The starting design is a 119-residue nanobody (VHH) set against a response regulator receiver domain protein from Planctomycetota.

Target sequence: MASSRVLSVGQCGFDSASLERFFEQDHSAEVDSVDSARDALSRVASEKYDLVLVNRRLDMDGSSGVALLEELQAQAPGVPVMLVSDKADAQAEAVAKGALPGFGKGALRSPETAEKIRVALKRSGGEERLP

Starting nanobody: QVQLQESGGGLVQPGGSLRLSCAASGFTSGILAMSWVRQAPGEGREWVSSILWEDGKTYYADSVKGRFTIARDNVKNTLYLLMDSLKSDDTAVYYCARRELGETFSISWGQGTQVTVSS

In silico complex, binder last:
Amino acid sequence: MASSRVLSVGQCGFDSASLERFFEQDHSAEVDSVDSARDALSRVASEKYDLVLVNRRLDMDGSSGVALLEELQAQAPGVPVMLVSDKADAQAEAVAKGALPGFGKGALRSPETAEKIRVALKRSGGEERLP
Amino acid sequence: QVQLQESGGGLVQPGGSLRLSCAASGFTSGILAMSWVRQAPGEGREWVSSILWEDGKTYYADSVKGRFTIARDNVKNTLYLLMDSLKSDDTAVYYCARRELGETFSISWGQGTQVTVSS
């Protein structure tokens, strides 16, 4: 399989670089980073991503990652999305709104996070999900 | 493959009520969550409500909170949406979606049921 593509939305520059190295090294995935909800929606409309990571609060303007997740699910319901947050209630809300079970930065290297990412990347993309 | 079939839609006056049902058939696996999503003509899909299967917690879009109730029947594998105080803005095709717990994270969608609220 060719390298997987991941879109990371709303991380600060330091965390973006850390995520890029992590995904490249541990999951053979290329990470593109964008700062804003608008850029994320545009990228998903024009490019195919195997996973989209959305920070709970977008670093650029403090806006809600869960709100962006809702928009992404409406625009591209087949694209796997995870919320990045250590807050359990935020993760539950994200899952309720269509996200895959996500992870927090504090658990980035946990076996549980690795399994979640592995499953998302292996079976992402082109599913027939439209009514 | 899991097959989902919605029912209970129809034409109703503003202020009225409907109960939607979503019955599952076919192969089943663990459930992560089930949801109602709606789509008005010419618009994108709008998430309405979800129930997380493990703990039964429910979530609602702000536009329906206090008016709609999601409920489940684990014995019958049926999901319900009780809709009260219906408004013309609620007019849409309502879809049931099932999010699978497991290695595929797959989503199964129903065919949809039309709800029309008109005066």

All structures and binding outcomes here come from computation, and none has been measured. Residues are numbered sequentially along each chain, not by an antibody scheme, and belong to the binder unless marked as the target's.

Leu52 and Tyr59 of CDR2 lie on the target helix spanning Ala92 to Lys97, while Trp47 and Ser50 hydrogen-bond to the backbone of target Ala96. Leu32 of CDR1 rests on target Val95 and Pro101. CDR3 follows the loop after that helix and reaches toward the target's C-terminal tail. Each trial builds on the current lead, initially this design.

The first trial is Arg99Lys in CDR3. The arginine lies against target Gly98 and hydrogen-bonds to the backbone of target Gly98 and Ala99. When the substitution is modeled, the complex is destabilized. No reliable pose emerges, which suggests that positive charge alone cannot replace the guanidinium group and its several hydrogen-bond donors.

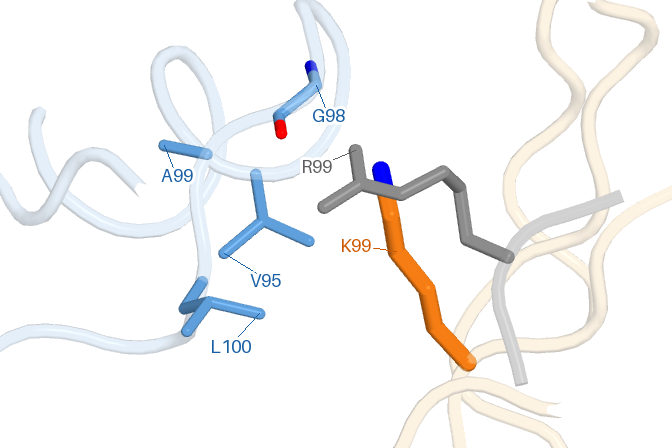
Arg99Lys, with the old side chain in gray, the new one in orange, and target Val95, Gly98, Ala99 and Leu100 in blue. Dashes in these pictures mark polar contacts in a single prediction; some don't hold up in repeat predictions, and the text doesn't count them.

Arg99Val puts a short, branched side chain in place of the same backbone-binding arginine. It leaves the nanobody a weaker predicted binder. The variant cannot be placed with confidence, plausibly because valine has neither the reach nor the donors to engage the target loop.

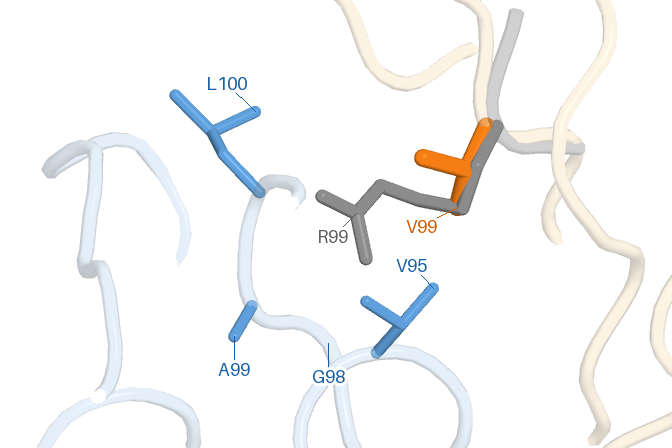
Arg99Val, overlaid on the earlier pose, with target Val95, Gly98, Ala99 and Leu100.

Glu103Asp shortens a CDR3 side chain that sits near the like charge of target Glu115. The variant's affinity is estimated to be lower than that of the current lead. Its pose is uncertain. Aspartate keeps the negative charge, but the contacts do not explain why it does worse.

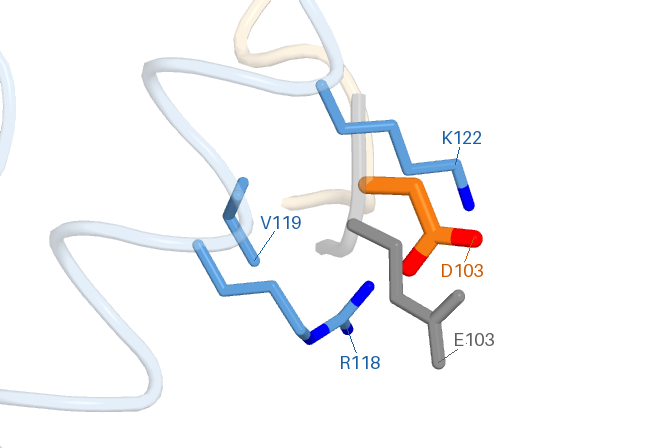
Glu103Asp beside target Arg118, Val119 and Lys122.

Tyr59Asn exchanges the CDR2 ring that covers target Ala92, Glu93 and Ala96 for a small amide. If it is made, the nanobody is expected to bind worse. No dependable pose results. The small alanines probably offer a flat patch that a broad ring covers better than asparagine can.

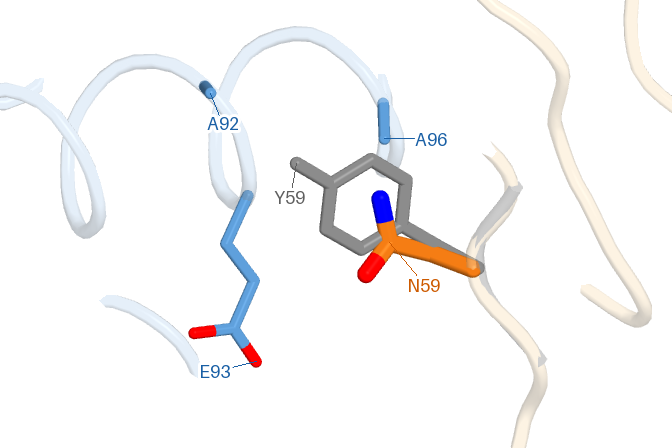
Tyr59Asn, overlaid on the earlier pose, with target Ala92, Glu93 and Ala96.

Thr104Val swaps a hydroxyl for a methyl group on a CDR3 residue that only grazes target Val119 and Arg123. In the model, the complex is stabilized, and the variant becomes the current lead. Val104 settles against target Lys122 and Ser124, perhaps because a nonpolar group suits the hydrocarbon stem of the lysine. Elsewhere, Arg45 meets target Pro77, Leu101 takes over target Pro101 and Val119 from Phe105, and Tyr59 leaves target Glu93, so the gain may reflect wider repacking.

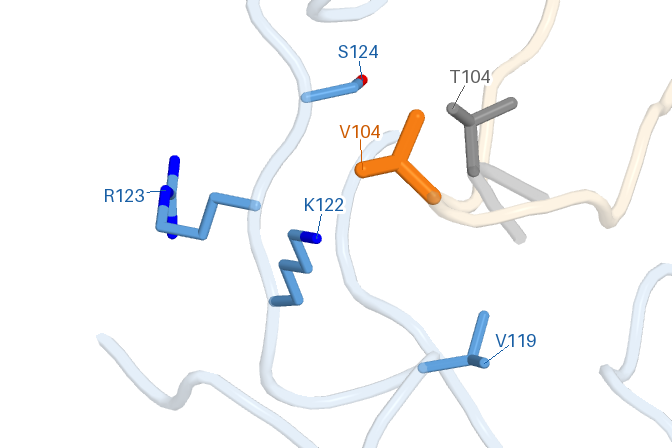
Thr104Val among target Val119, Lys122, Arg123 and Ser124.

Arg99Leu replaces an arginine that now hydrogen-bonds to the backbone of target Val95 and Ala96 while still touching target Gly98. It makes the nanobody a far weaker binder by prediction. The model finds no convincing placement, suggesting that hydrophobic bulk is no substitute for those polar bonds.

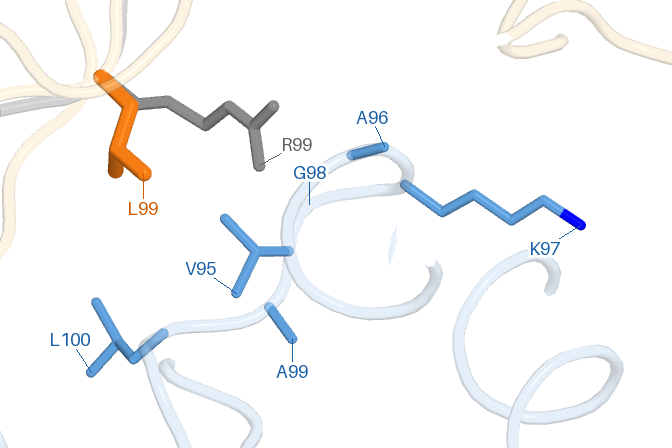
Arg99Leu, overlaid on the earlier pose, with target Val95 through Leu100.

Phe105Tyr adds a hydroxyl to the CDR3 ring resting on target Leu100. Estimated affinity is higher than that of the current lead, and the substitution is carried forward. Tyr105 keeps target Leu100 and also reaches target Arg123, so the longer, polar-tipped ring may span the two better. Tyr59 regains target Glu93, while Leu101 loses target Val119 and Val104 loses target Lys122.

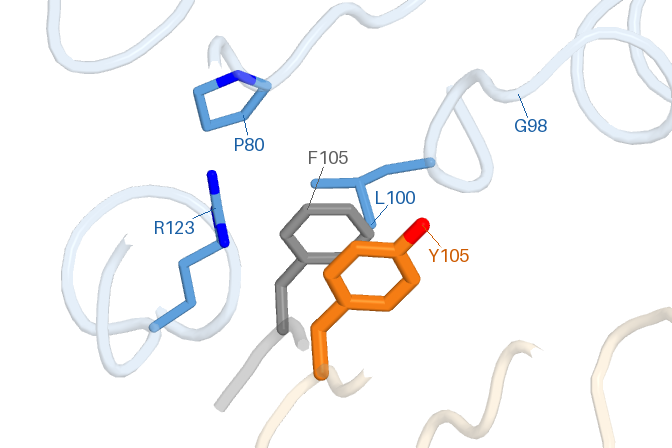
Phe105Tyr with target Pro80, Gly98, Leu100 and Arg123.

Ile107Trp enlarges a CDR3 residue that leans on target Glu128 and hydrogen-bonds to it through its own backbone. With this substitution, the nanobody is predicted to bind far worse. It has no well-defined pose, and the indole may be too bulky for the space beside the target's tail.

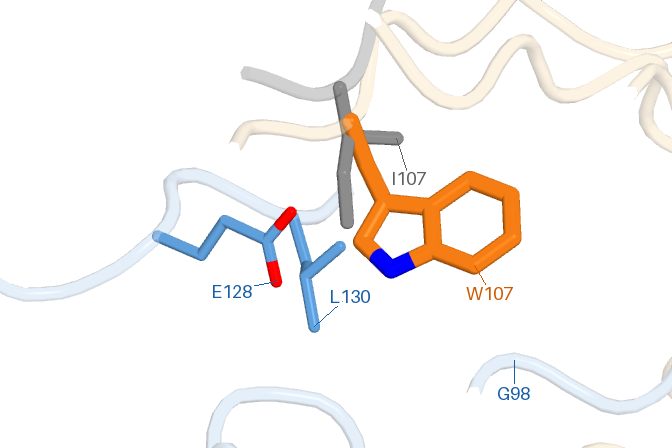
Ile107Trp near target Gly98, Glu128 and Leu130.

Ala33Val/Leu101Val/Ile107Leu changes CDR1 and CDR3 together. Ala33 has no consistent target contact, Leu101 rests on target Pro101, and Ile107 holds target Glu128. When the three are modeled, the complex is stabilized, and all pass into the current lead.

The pose shifts. Val33 meets target Val95, while Val101 and Leu107 only brush target Val119 and Gly126, respectively. Arg99 gains target Leu100, Val104 regains target Lys122, and Tyr105 picks up target Pro101. Leu32, Trp47 and Tyr95 lose their packing against target Val95, Ala96 and Pro131, respectively. The new valine pairing may help, but no single substitution can be credited.

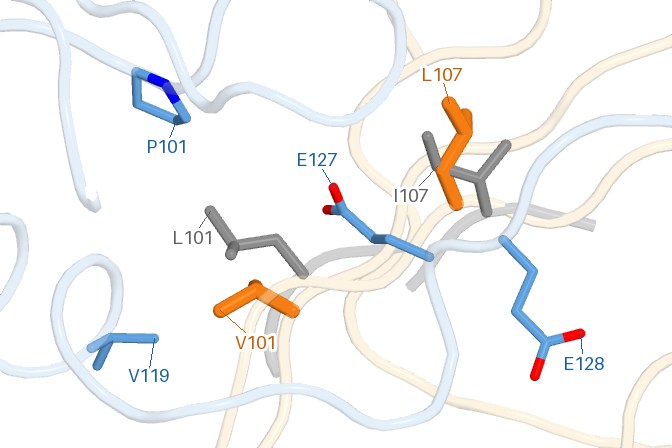
Ile107Leu and Leu101Val with target Pro101, Val119, Glu127 and Glu128.

Tyr105Trp widens the ring that now touches target Leu100, Pro101, Val119 and Ala120. It leaves the nanobody a stronger predicted binder and is kept. Trp105 nestles among target Gly78, Pro80, Leu100, Val119, Ala120 and Arg123. It hydrogen-bonds to the backbone of target Ala120, and its own backbone bonds to target Ser124. The indole probably fills this largely nonpolar hollow more completely while supplying a well-placed donor. In addition, Leu32 and Tyr95 recover target Val95 and Pro131, and Arg99 bonds to the backbone of target Pro77.

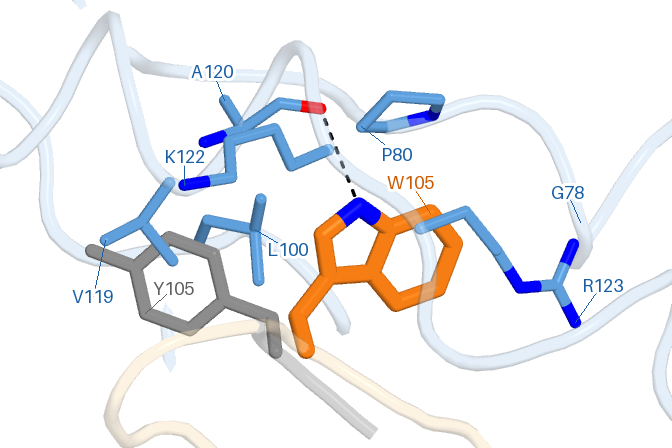
Tyr105Trp among target Gly78, Pro80, Leu100, Val119, Ala120 and Arg123.

Leu107Tyr introduces an aromatic ring where leucine lies against target Pro77. The variant's estimated affinity falls below that of the current lead. Tyr107 lies against target Glu127 instead, and Arg99 loses its bond to target Pro77. As with tryptophan earlier, a large ring seems a poorer fit here than an aliphatic chain.

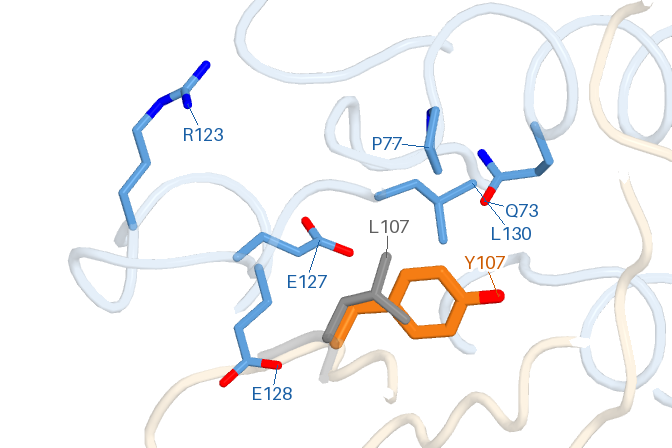
Leu107Tyr with target Gln73, Pro77, Glu127, Glu128 and Leu130.

Leu32Ile/Tyr59Arg/Trp105Pro alters all three CDRs. Leu32 touches target Val95 and Pro101, Tyr59 covers target Ala92, Glu93 and Ala96, and Trp105 occupies the hollow by target Leu100. If these substitutions are made, the nanobody is expected to bind far worse. No trustworthy pose remains. Losing two aromatic surfaces and constraining CDR3 with proline could both contribute, but the trial cannot apportion the effect.

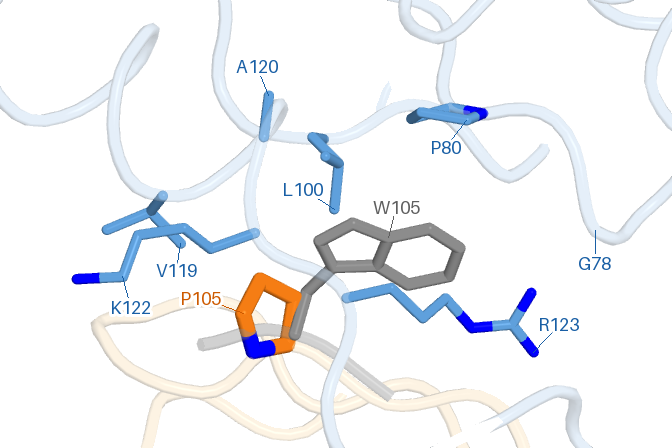
Trp105Pro, overlaid on the earlier pose, with target Pro80, Leu100, Val119, Ala120 and Arg123.

Trp105Gln changes only the residue that fills the hollow and bonds to target Ala120. The modeled complex is strongly destabilized, and its arrangement is uncertain. Glutamine can also donate a hydrogen bond, so the result points to the ring's size and nonpolar surface as important.

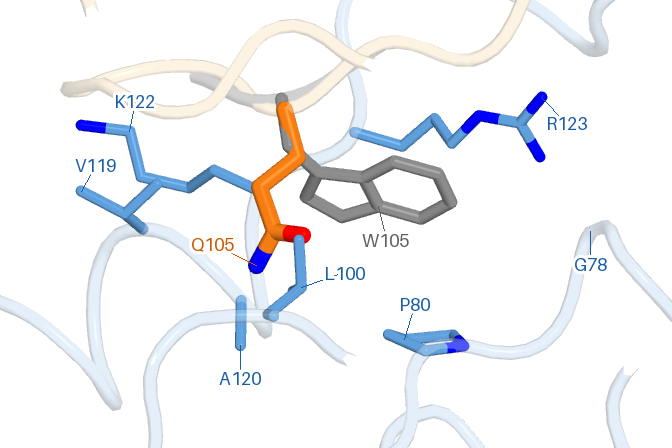
Trp105Gln, overlaid on the earlier pose, with target Pro80, Leu100, Val119, Ala120 and Arg123.

Leu107Glu puts a negative charge in place of the leucine on target Pro77. It leaves the nanobody a weaker binder in the prediction. Glu107 finds no lasting partner, and both Arg99 and Trp109 lose their hold on target Pro77. A carboxylate is probably a poor match for the proline ring and may be repelled by target Glu127 and Glu128.

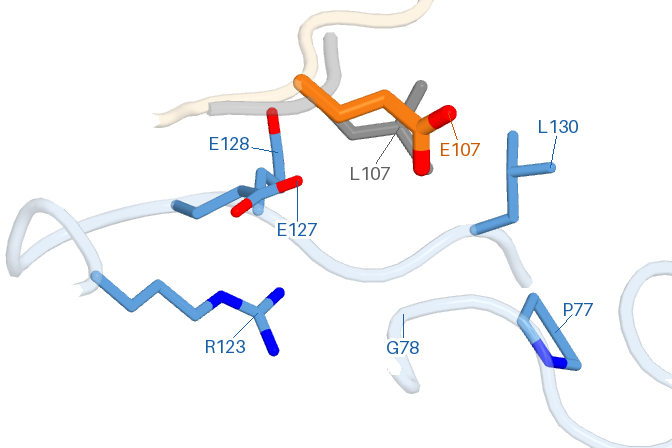
Leu107Glu with target Pro77, Gly78, Arg123, Glu127 and Glu128.

Arg99Gln places a neutral amide where arginine now hydrogen-bonds to target Gln73 and the backbone of target Pro77 and Gly98, and lies along target Leu100. Affinity is estimated to be far lower than that of the current lead. The variant has no reliable placement, likely because glutamine is too short and has too few donors to bridge those partners.

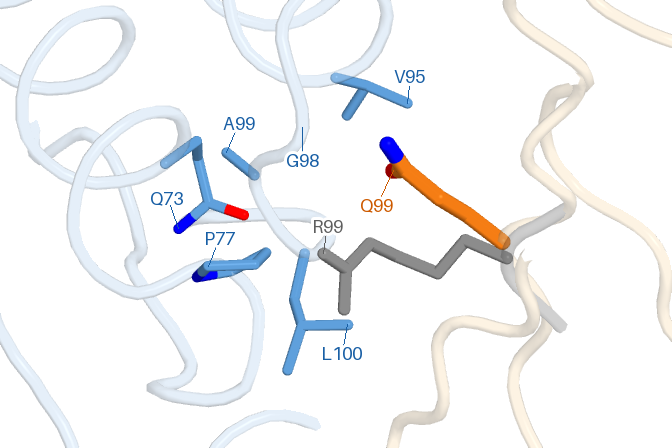
Arg99Gln, overlaid on the earlier pose, with target Gln73, Pro77, Gly98 and Leu100.

Arg99Trp trades the same bridging arginine for a rigid indole. If it is made, the nanobody is predicted to bind far worse. The binder adopts a different pose, with Trp99 against target Val95 and Pro101. That packing apparently does not repay the loss of the hydrogen-bond network.

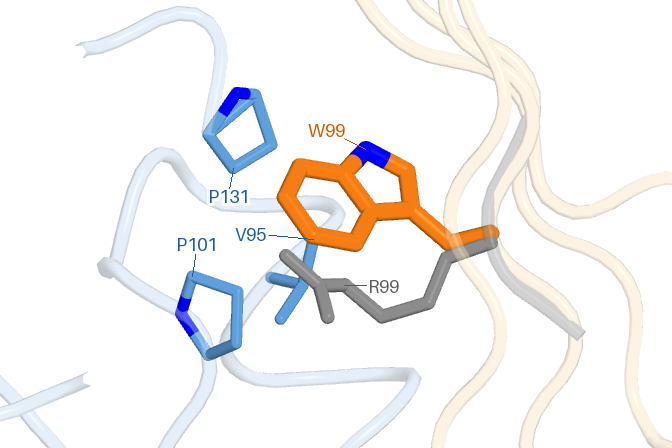
Arg99Trp, with the earlier binder overlaid on the new pose, near target Val95, Pro101 and Pro131.

The best design overall is Ala33Val/Leu101Val/Thr104Val/Phe105Trp/Ile107Leu. It is predicted to bind far better than the start, and its interface is modeled with confidence.

Final nanobody: QVQLQESGGGLVQPGGSLRLSCAASGFTSGILVMSWVRQAPGEGREWVSSILWEDGKTYYADSVKGRFTIARDNVKNTLYLLMDSLKSDDTAVYYCARREVGEVWSLSWGQGTQVTVSS

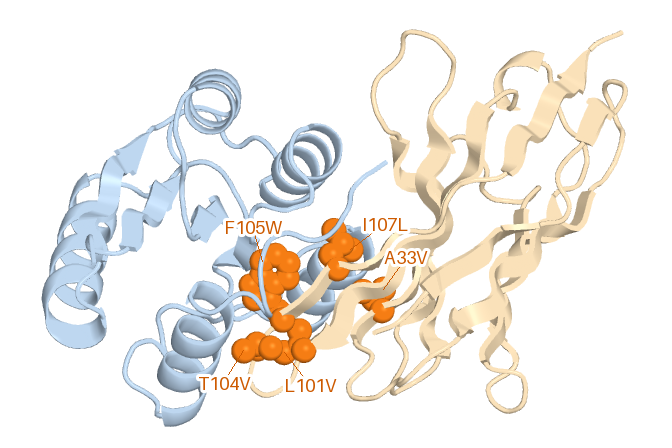
The whole final complex, with the target in pale blue, the binder in pale orange, and side chains that differ from the start as orange spheres.

Against this target, the predictions favor two CDR3 anchors. Position 99 calls for arginine, whose long reach and multiple donors suit the target's exposed backbone; lysine, valine, leucine, glutamine and tryptophan all fare worse. Position 105 calls for a large aromatic in the hollow around target Pro80, Leu100 and Val119, with tyrosine preferred to phenylalanine and tryptophan to tyrosine.

Around these, the predictions favor valine over threonine at 104, a medium aliphatic such as leucine at 107, and the ring of Tyr59 on the target helix. Leu32, Val33 and Leu52 add nonpolar cover around target Val95, and Trp47 and Ser50 bond to the helix backbone, although none of these is tested alone. The changes to avoid are replacing Arg99, giving up the ring at 59 or 105, shortening Glu103 to aspartate, and placing a bulky aromatic or an acid at 107.